The target is the ubiquitin-like-conjugating enzyme ATG10 from Elateroidea, or possibly one domain of it.

Target sequence: MDSTNVSISWDSFLKAINDMKMLSDSINDDWLLNEHSAGVYLSKKLVKSVSARLFALEECDNDGGDNDVLITYEYHVVYNASYGCPVLCFNAWKTDGSLLTIEECWKQFNFANADYKYNTLTQMEHPLLMRPFITLHPCKTSELIGTLMKSNNLVVSWLSAVGPVVGLDVSSCYASLTL

Starting minibinder sequence: MSDDDDDEEEEDERKLLQDLFLLNSLLQALKEAEESGDDPDMIEFLKILIETAEKKIREVIEEIERRRRQ

Co-folded model of the target and the binder:
């Protein structure tokens, strides 16, 4: 199957994330549109309470009282011009400000096939911010988008498929943008 | 308010159908990848996406049923 190297133009990406932002505002879904000198990207923060013992987090295995640790996840949807596709990347922090490692993230997301976790998430430099983010492997993104081409918003279609793998639920309300 | 209940039921159905459409699209993508002998890593990635989508659909159905029992 060699029809899978589909690129998305910057203009299509920009329209897609602006449409997402507008719908997000109408349903109070907390997506933010961020302007940077090199481009525009969409971001969303989530805070989750995670049991340190239940999930065996290395930094949280001491007896910190209530046995829950608050983890802040910040997800970015950003355009990678070299690949011509969107990229889903994120970082996660404990309350003390320390970053979760990629290994801790693999443990949290309970991949159905542990042998493939290294092929799913990798640490890469953010295209705009130029610092490390945990990234859904970008070379699979173009191939996946090619298989979902019958969508009027490929960013929503792609994000709806991949977001849940890393704990980012995409409301079904966004599906109206793909029709 | 029966009008409010009908709107909620219609929204529930629309959301569920949209999740099923995504799942069907992923299943078709997996079928095509397996038939063409695509990269095994891509095939496994699609399987992960399909399992995740199936879990989401079960959770949506359970939430709908929980709300309707109240």
């Amino acid at each position: 199957m060699d029809s899978t190297n589909v690129s998305i133009s910057w203009d299509s990406f920009l329209k897609a994330i602006n449409d997402m932002k507008m719908l997000s505002d109408s349903i109070n879904d907390d997506w933010l549109l961020n302007e940077h000198s090199a481009g525009v990207y969409l971001s969303k923060k989530l805070v989750k309470s995670v049991s340190a013992r239940l999930f065996a987090l290395e930094e949280c295995d001491n007896d910190g009282g209530d046995n829950d640790v608050l983890i802040t996840y910040e997800y970015h949807v950003v355009y990678n011009a070299s690949y011509g596709c969107p990229v889903l990347c994120f970082n996660a922090w404990k309350t003390d400000g320390s970053l979760l490692t990629i290994e801790e993230c693999w443990k949290q997301f309970n991949f159905a096939n542990a042998d493939y976790k290294y092929n799913t998430l990798t640490q890469m430099e953010h295209p705009l911010l130029m610092r490390p983010f945990i990234t859904l492997h970008p070379c699979k993104t173009s191939e996946l988008i090619g298989t979902l081409m019958k969508s009027n918003n490929l960013v929503v279609s792609w994000l709806s498929a991949v977001g849940p793998v890393v704990g980012l639920d995409v409301s079904s309300c966004y599906a109206s943008l793909t029709l | 308010m029966s009008d409010d209940d009908d709107d909620e039921e219609e929204e529930d159905e629309r959301k569920l159908l949209q999740d099923l459409f995504l799942l069907n699209s992923l299943l078709q993508a997996l079928k095509e990848a397996e038939e063409s002998g695509d990269d095994p890593d891509m095939i496994e990635f699609l399987k992960i996406l399909i399992e995740t989508a199936e879990k989401k659909i079960r959770e949506v159905i359970e939430e709908i049923e929980r709300r309707r029992r109240q």

Every structure here, and every gain, loss or tie in binding, is computed rather than measured.

The first variant puts arginine in place of Ser25, on the binder's first helix, and its predicted affinity is essentially unaltered. The serine only grazes the target's Leu148. Arginine reaches farther, toward Met149, Lys150 and Ser157, but never settles against them, so its length seems to buy nothing. The starting design remains the running best.

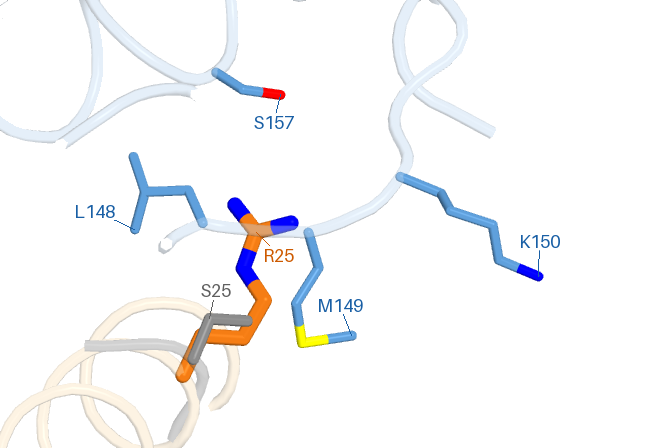
Arginine in place of Ser25 near the target's Leu148, Met149, Lys150 and Ser157, with the old side chain gray, the new one orange and target residues blue. Only one of the repeated predictions is pictured each time, with dashes for its possible hydrogen bonds; the text follows the consensus of the predictions, so the two can differ.

With glutamine in place of Glu13, phenylalanine in place of Gln18 and glutamate in place of Asp41, the model expects binding to rise. Position 13 has no stable contact either way. Gln18 rests on the target's Ala175, whereas the broader ring also covers Ser160 and Thr178. On the second helix, Glu41 keeps the hydrogen bond to the target's Asn119, and its longer reach adds packing against Tyr116 and a salt bridge to Lys140. Either could account for the gain. All three mutations are carried forward.

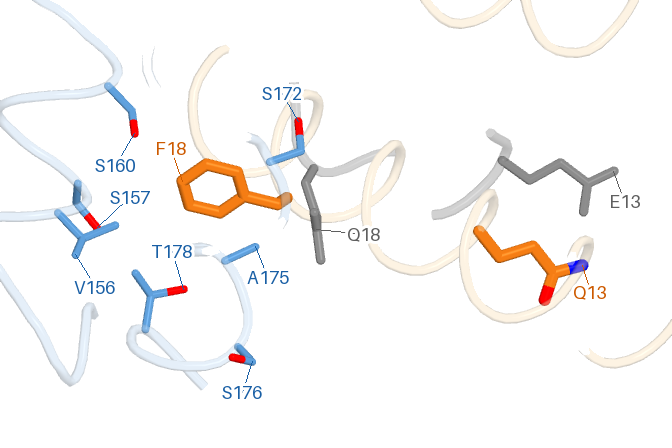
Phenylalanine in place of Gln18 and glutamine in place of Glu13, with the target's Ser160, Ala175 and Thr178.

Following a change to aspartate in place of Phe18 and leucine in place of both Ser25 and Phe45, the binder is predicted to hold the target less tightly. Asp18 gives up the ring's packing, and Leu25 merely brushes the target's Leu148. Phe45, on the second helix, lies against the target's Thr120, Leu136 and Lys140, while leucine here scarcely reaches Lys140. Lost nonpolar contact is the likely cost, though we cannot apportion it.

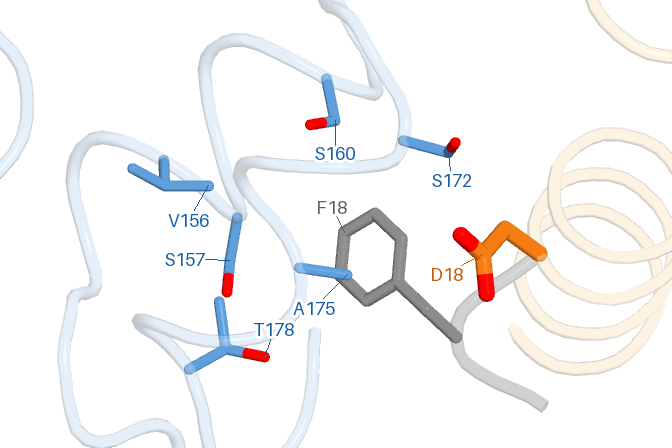
Aspartate in place of Phe18, with the target's Ser160, Ser172, Ala175 and Thr178.

A variant with arginine in place of Leu22, glutamine in place of Ala29 and alanine in place of Met42 should, by the calculation, come out far behind the running best. Like the leucine, Arg22 sits on the target's Ser160 and Ala161, and it adds a hydrogen bond to the Ser160 backbone. Gln29 adds another to the target's Thr147, while Ala42 loses methionine's packing on Lys140 and Glu143. But the binder shifts, and its Asp39 loses a salt bridge to the target's Lys140. The new hydrogen bonds apparently cannot pay for the disturbed fit.

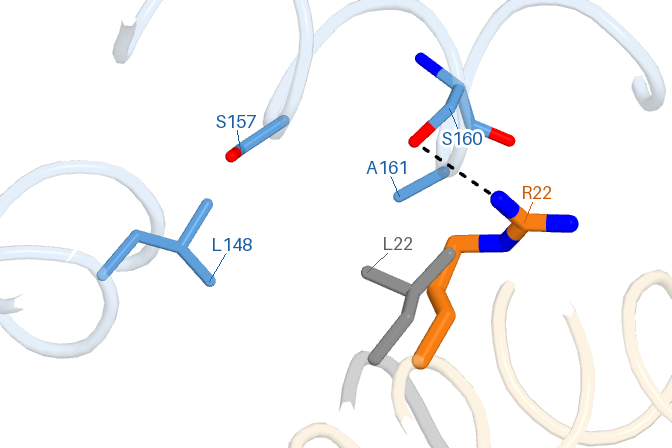
Arginine in place of Leu22, with the target's Leu148, Ser157, Ser160 and Ala161.

For glutamine in place of Phe45, predicted affinity is severely compromised. The amide only skims the target's His137 and Lys140, leaving Thr120 and Leu136 uncovered, and the binder's Glu41 loses its salt bridge. This patch seems to need a hydrophobic partner.

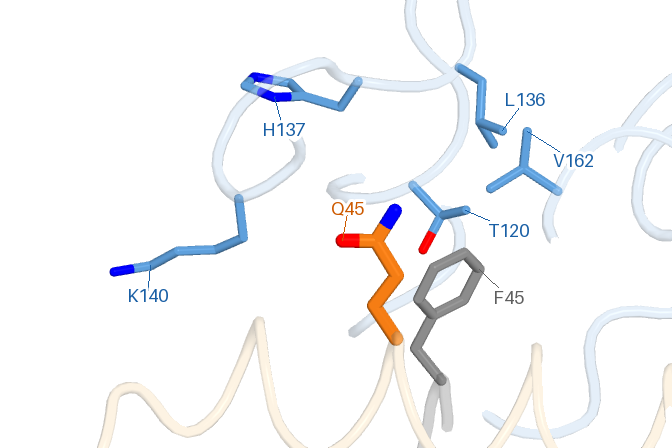
Glutamine in place of Phe45, with the target's Thr120, Leu136, His137 and Lys140.

With serine in place of Met42, the model expects binding to hold. Methionine's packing on the target's Lys140 and Glu143 goes, but contacts rearrange elsewhere: the binder's Leu26 meets the target's Leu144, and Ser25 gains a backbone hydrogen bond with Thr147. Perhaps these compensate. Met42 looks dispensable, though the running best keeps it.

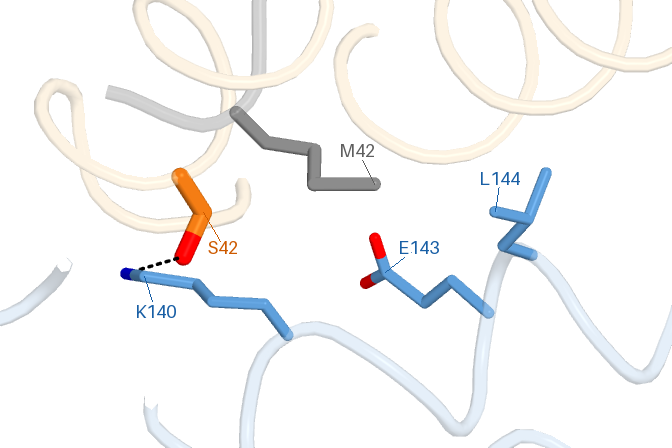
Serine in place of Met42, with the target's Lys140, Glu143 and Leu144.

Given glutamate in place of Asp38, alanine in place of Glu41 and glycine in place of Leu49, the binder is predicted to bind far less tightly. The model can no longer place it reliably, so there are no new contacts to read. Asp38, in the loop, has no stable partner to lose. However, alanine cannot make Glu41's polar bonds, and glycine removes Leu49's packing on the target's Leu144 and Val162 while probably loosening the second helix.

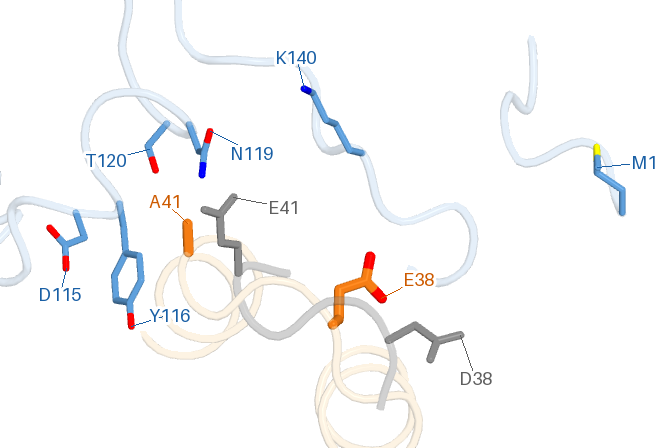
Alanine in place of Glu41 and glutamate in place of Asp38, with the target's Tyr116, Asn119 and Lys140.

Aspartate in place of Lys15, alanine in place of Leu22 and leucine in place of Phe45 together should finish level with the running best in the model. Asp15 swaps packing on the target's Ser172 for a hydrogen bond, and the binder's Arg14 now bonds there too. Ala22 keeps only the target's Ala161, and Leu45 this time holds Thr120 and Lys140 but misses Leu136. The polar gains may offset the thinner packing, so smaller nonpolar residues are tolerable at 22 and 45, at least in this company.

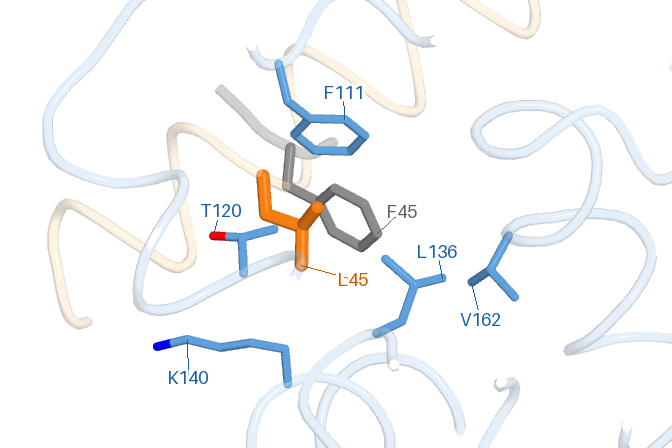
Leucine in place of Phe45, with the target's Thr120, Leu136 and Lys140.

Predicted affinity is about unchanged for valine in place of Glu11, leucine in place of Phe21 and threonine in place of Ser25. Val11 and Leu21 lose only glancing contacts, with the target's Cys173 and Lys150 respectively, while Thr25 settles against Thr147. Little is lost or gained along this helix, and the running best stands.

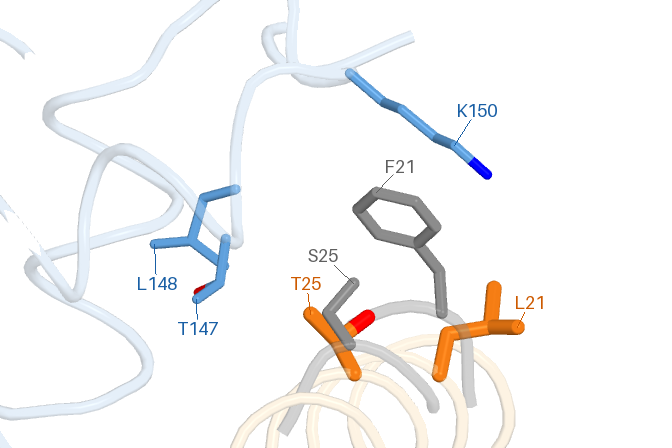
Threonine in place of Ser25 and leucine in place of Phe21, with the target's Thr147, Leu148 and Lys150.

For lysine in place of Phe45, the model expects binding to fall steeply, and it finds no dependable binding arrangement. A positive charge would replace the ring beside the target's Leu136 and its equally positive Lys140. As with glutamine, the result suggests that this position must stay nonpolar.

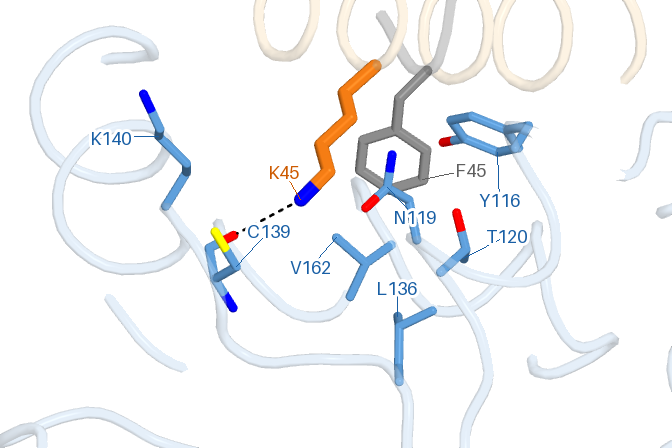
Lysine in place of Phe45, with the target's Thr120, Leu136, Lys140 and Val162.

Once aspartate stands in place of Leu49, the binder is predicted to bind much more weakly, and its position again becomes uncertain. Leucine suits the greasy surface of the target's Leu144 and Val162, where a carboxylate would presumably shed its water and find nothing to pair with. Losing this leucine could also explain the glycine variant.

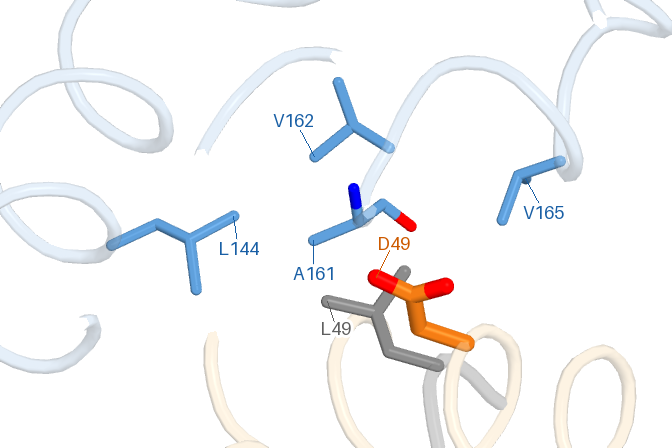
Aspartate in place of Leu49, with the target's Leu144, Ala161, Val162 and Val165.

Tryptophan in place of Phe21 should, on the model's reckoning, come out ahead of the running best. Phenylalanine hardly reaches the target's Lys150, but the larger indole lies against Leu148 and Ser157. Since leucine here makes no stable contact, size seems to be what bridges the gap. Trp21 joins the running best.

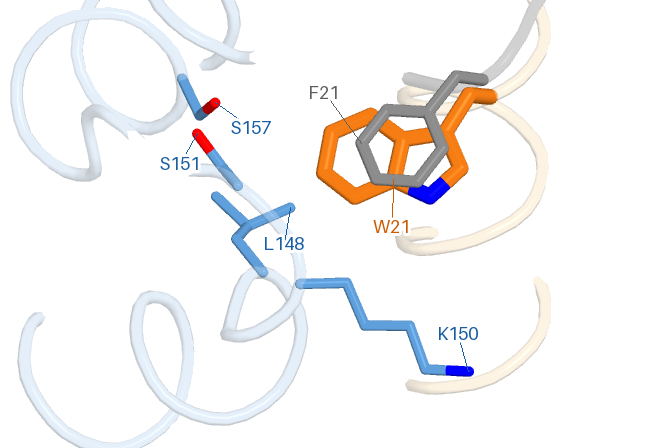
Tryptophan in place of Phe21, with the target's Leu148, Lys150, Ser151 and Ser157.

With phenylalanine in place of Leu22, computed affinity is badly compromised. Leucine now nestles among the target's Leu148, Ser160 and Ala161. The ring keeps Ser160 and picks up Ser157 but leaves Leu148 and Ala161, and the binder's Trp21 also comes off Leu148. Space here looks limited, consistent with the earlier variants containing arginine and alanine.

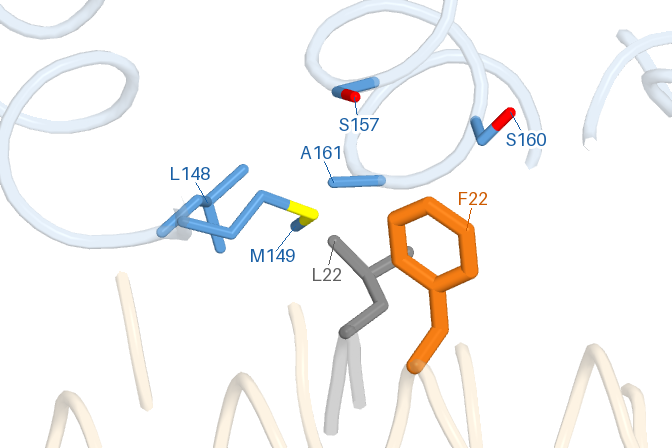
Phenylalanine in place of Leu22, with the target's Leu148, Ser157, Ser160 and Ala161.

For tyrosine in place of Lys15, the model expects binding to stay where it is. Both side chains lie on the target's Ser172 and Cys173, so the ring finds no new partner. The position appears permissive, and lysine stays.

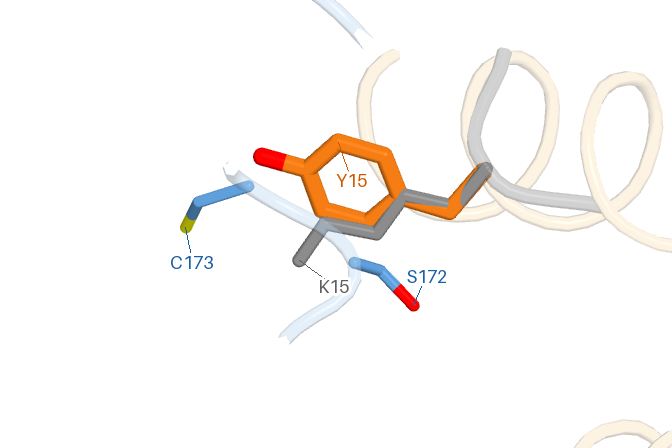
Tyrosine in place of Lys15, with the target's Ser172 and Cys173.

After serine is put in place of Trp21, histidine in place of Leu22 and glutamine in place of Glu44, the predicted grip is far weaker. Ser21 loses tryptophan's contacts, and His22 retains only the target's Ala161, so neither covers Leu148. Gln44 rests on the target's Tyr116 just as glutamate does. That points to the first two mutations, without separating them.

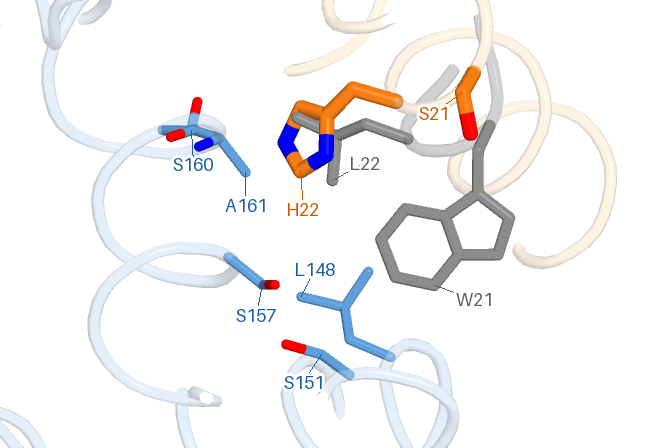
Histidine in place of Leu22 and serine in place of Trp21, with the target's Leu148, Ser157, Ser160 and Ala161.

Phenylalanine in place of Thr52, on the second helix, is expected to finish ahead of the running best. Both residues sit on the target's Pro164 and Val165, and the binder's Ile48 actually loses Val165, so the contacts alone do not explain the gain. Plausibly the ring covers this nonpolar surface more fully than a small, partly polar threonine. Phe52 is carried forward.

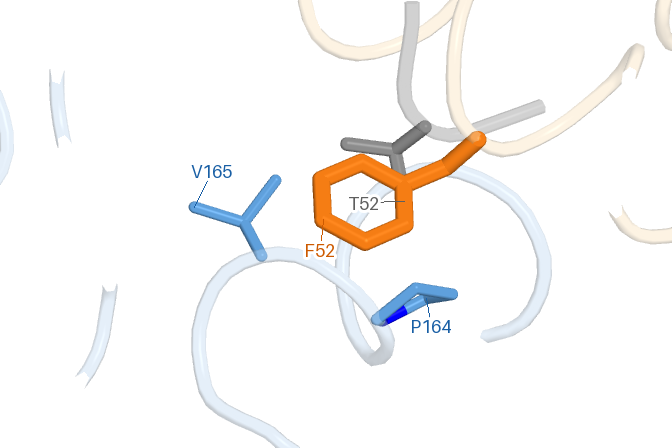
Phenylalanine in place of Thr52, with the target's Pro164 and Val165.

For lysine in place of Ser36, at the end of the first helix, predicted affinity is much the same. Serine has no stable partner, and lysine only grazes the target's Thr4. The binder's Asp39 loses both its salt bridge to the target's Lys140 and its unfavorable approach to Glu143, with little net effect. Ser36 stays.

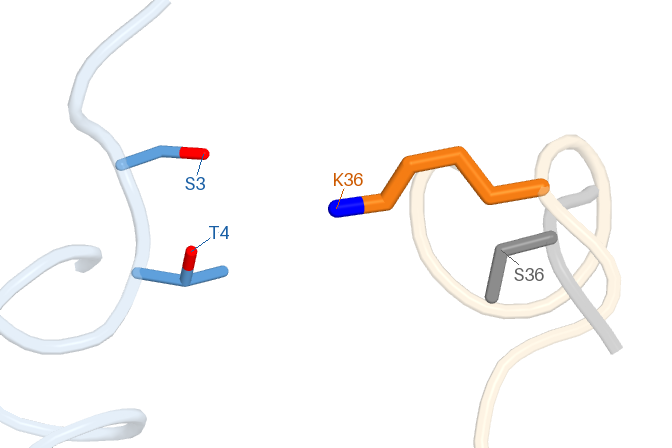
Lysine in place of Ser36, with the target's Ser3 and Thr4.

The best design overall thus carries Gln13, Phe18, Trp21, Glu41 and Phe52. It is predicted to bind far better than the starting design, with a confidently modelled interface.

Final sequence: MSDDDDDEEEEDQRKLLFDLWLLNSLLQALKEAEESGDDPEMIEFLKILIEFAEKKIREVIEEIERRRRQ

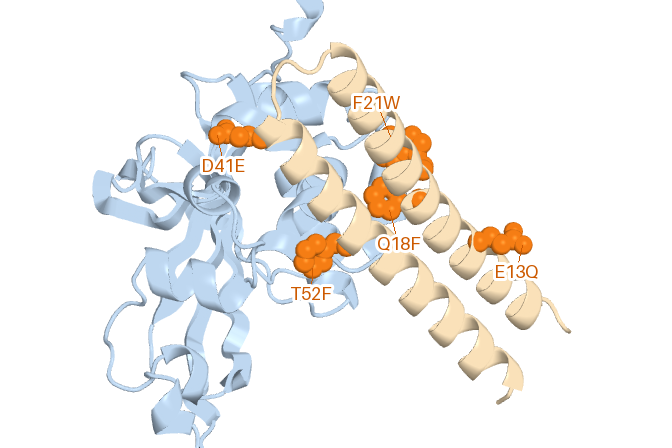
The whole final complex, with the target pale blue, the binder pale orange and side chains that differ from the start as orange spheres.

The predictions favor well-fitted hydrophobic side chains on both binder helices. The second helix wants a nonpolar residue at 45, preferably phenylalanine, against the target's Thr120, Leu136 and Lys140; leucine at 49 against Leu144 and Val162; and phenylalanine at 52 over Pro164 and Val165. The first wants tryptophan at 21 to reach the target's Leu148 and Ser157, and a compact nonpolar residue such as leucine at 22 against Ser160 and Ala161. Phe18 over the target's Ala175 and Thr178, and Glu41 beside Asn119, also look useful, though neither is tested alone. Binder positions 15, 25, 36 and 42 appear forgiving. The model argues against polar or charged residues at 45, charge at 49 and extra bulk at 22, and gives no reason to sacrifice a good fit for added hydrogen bonds.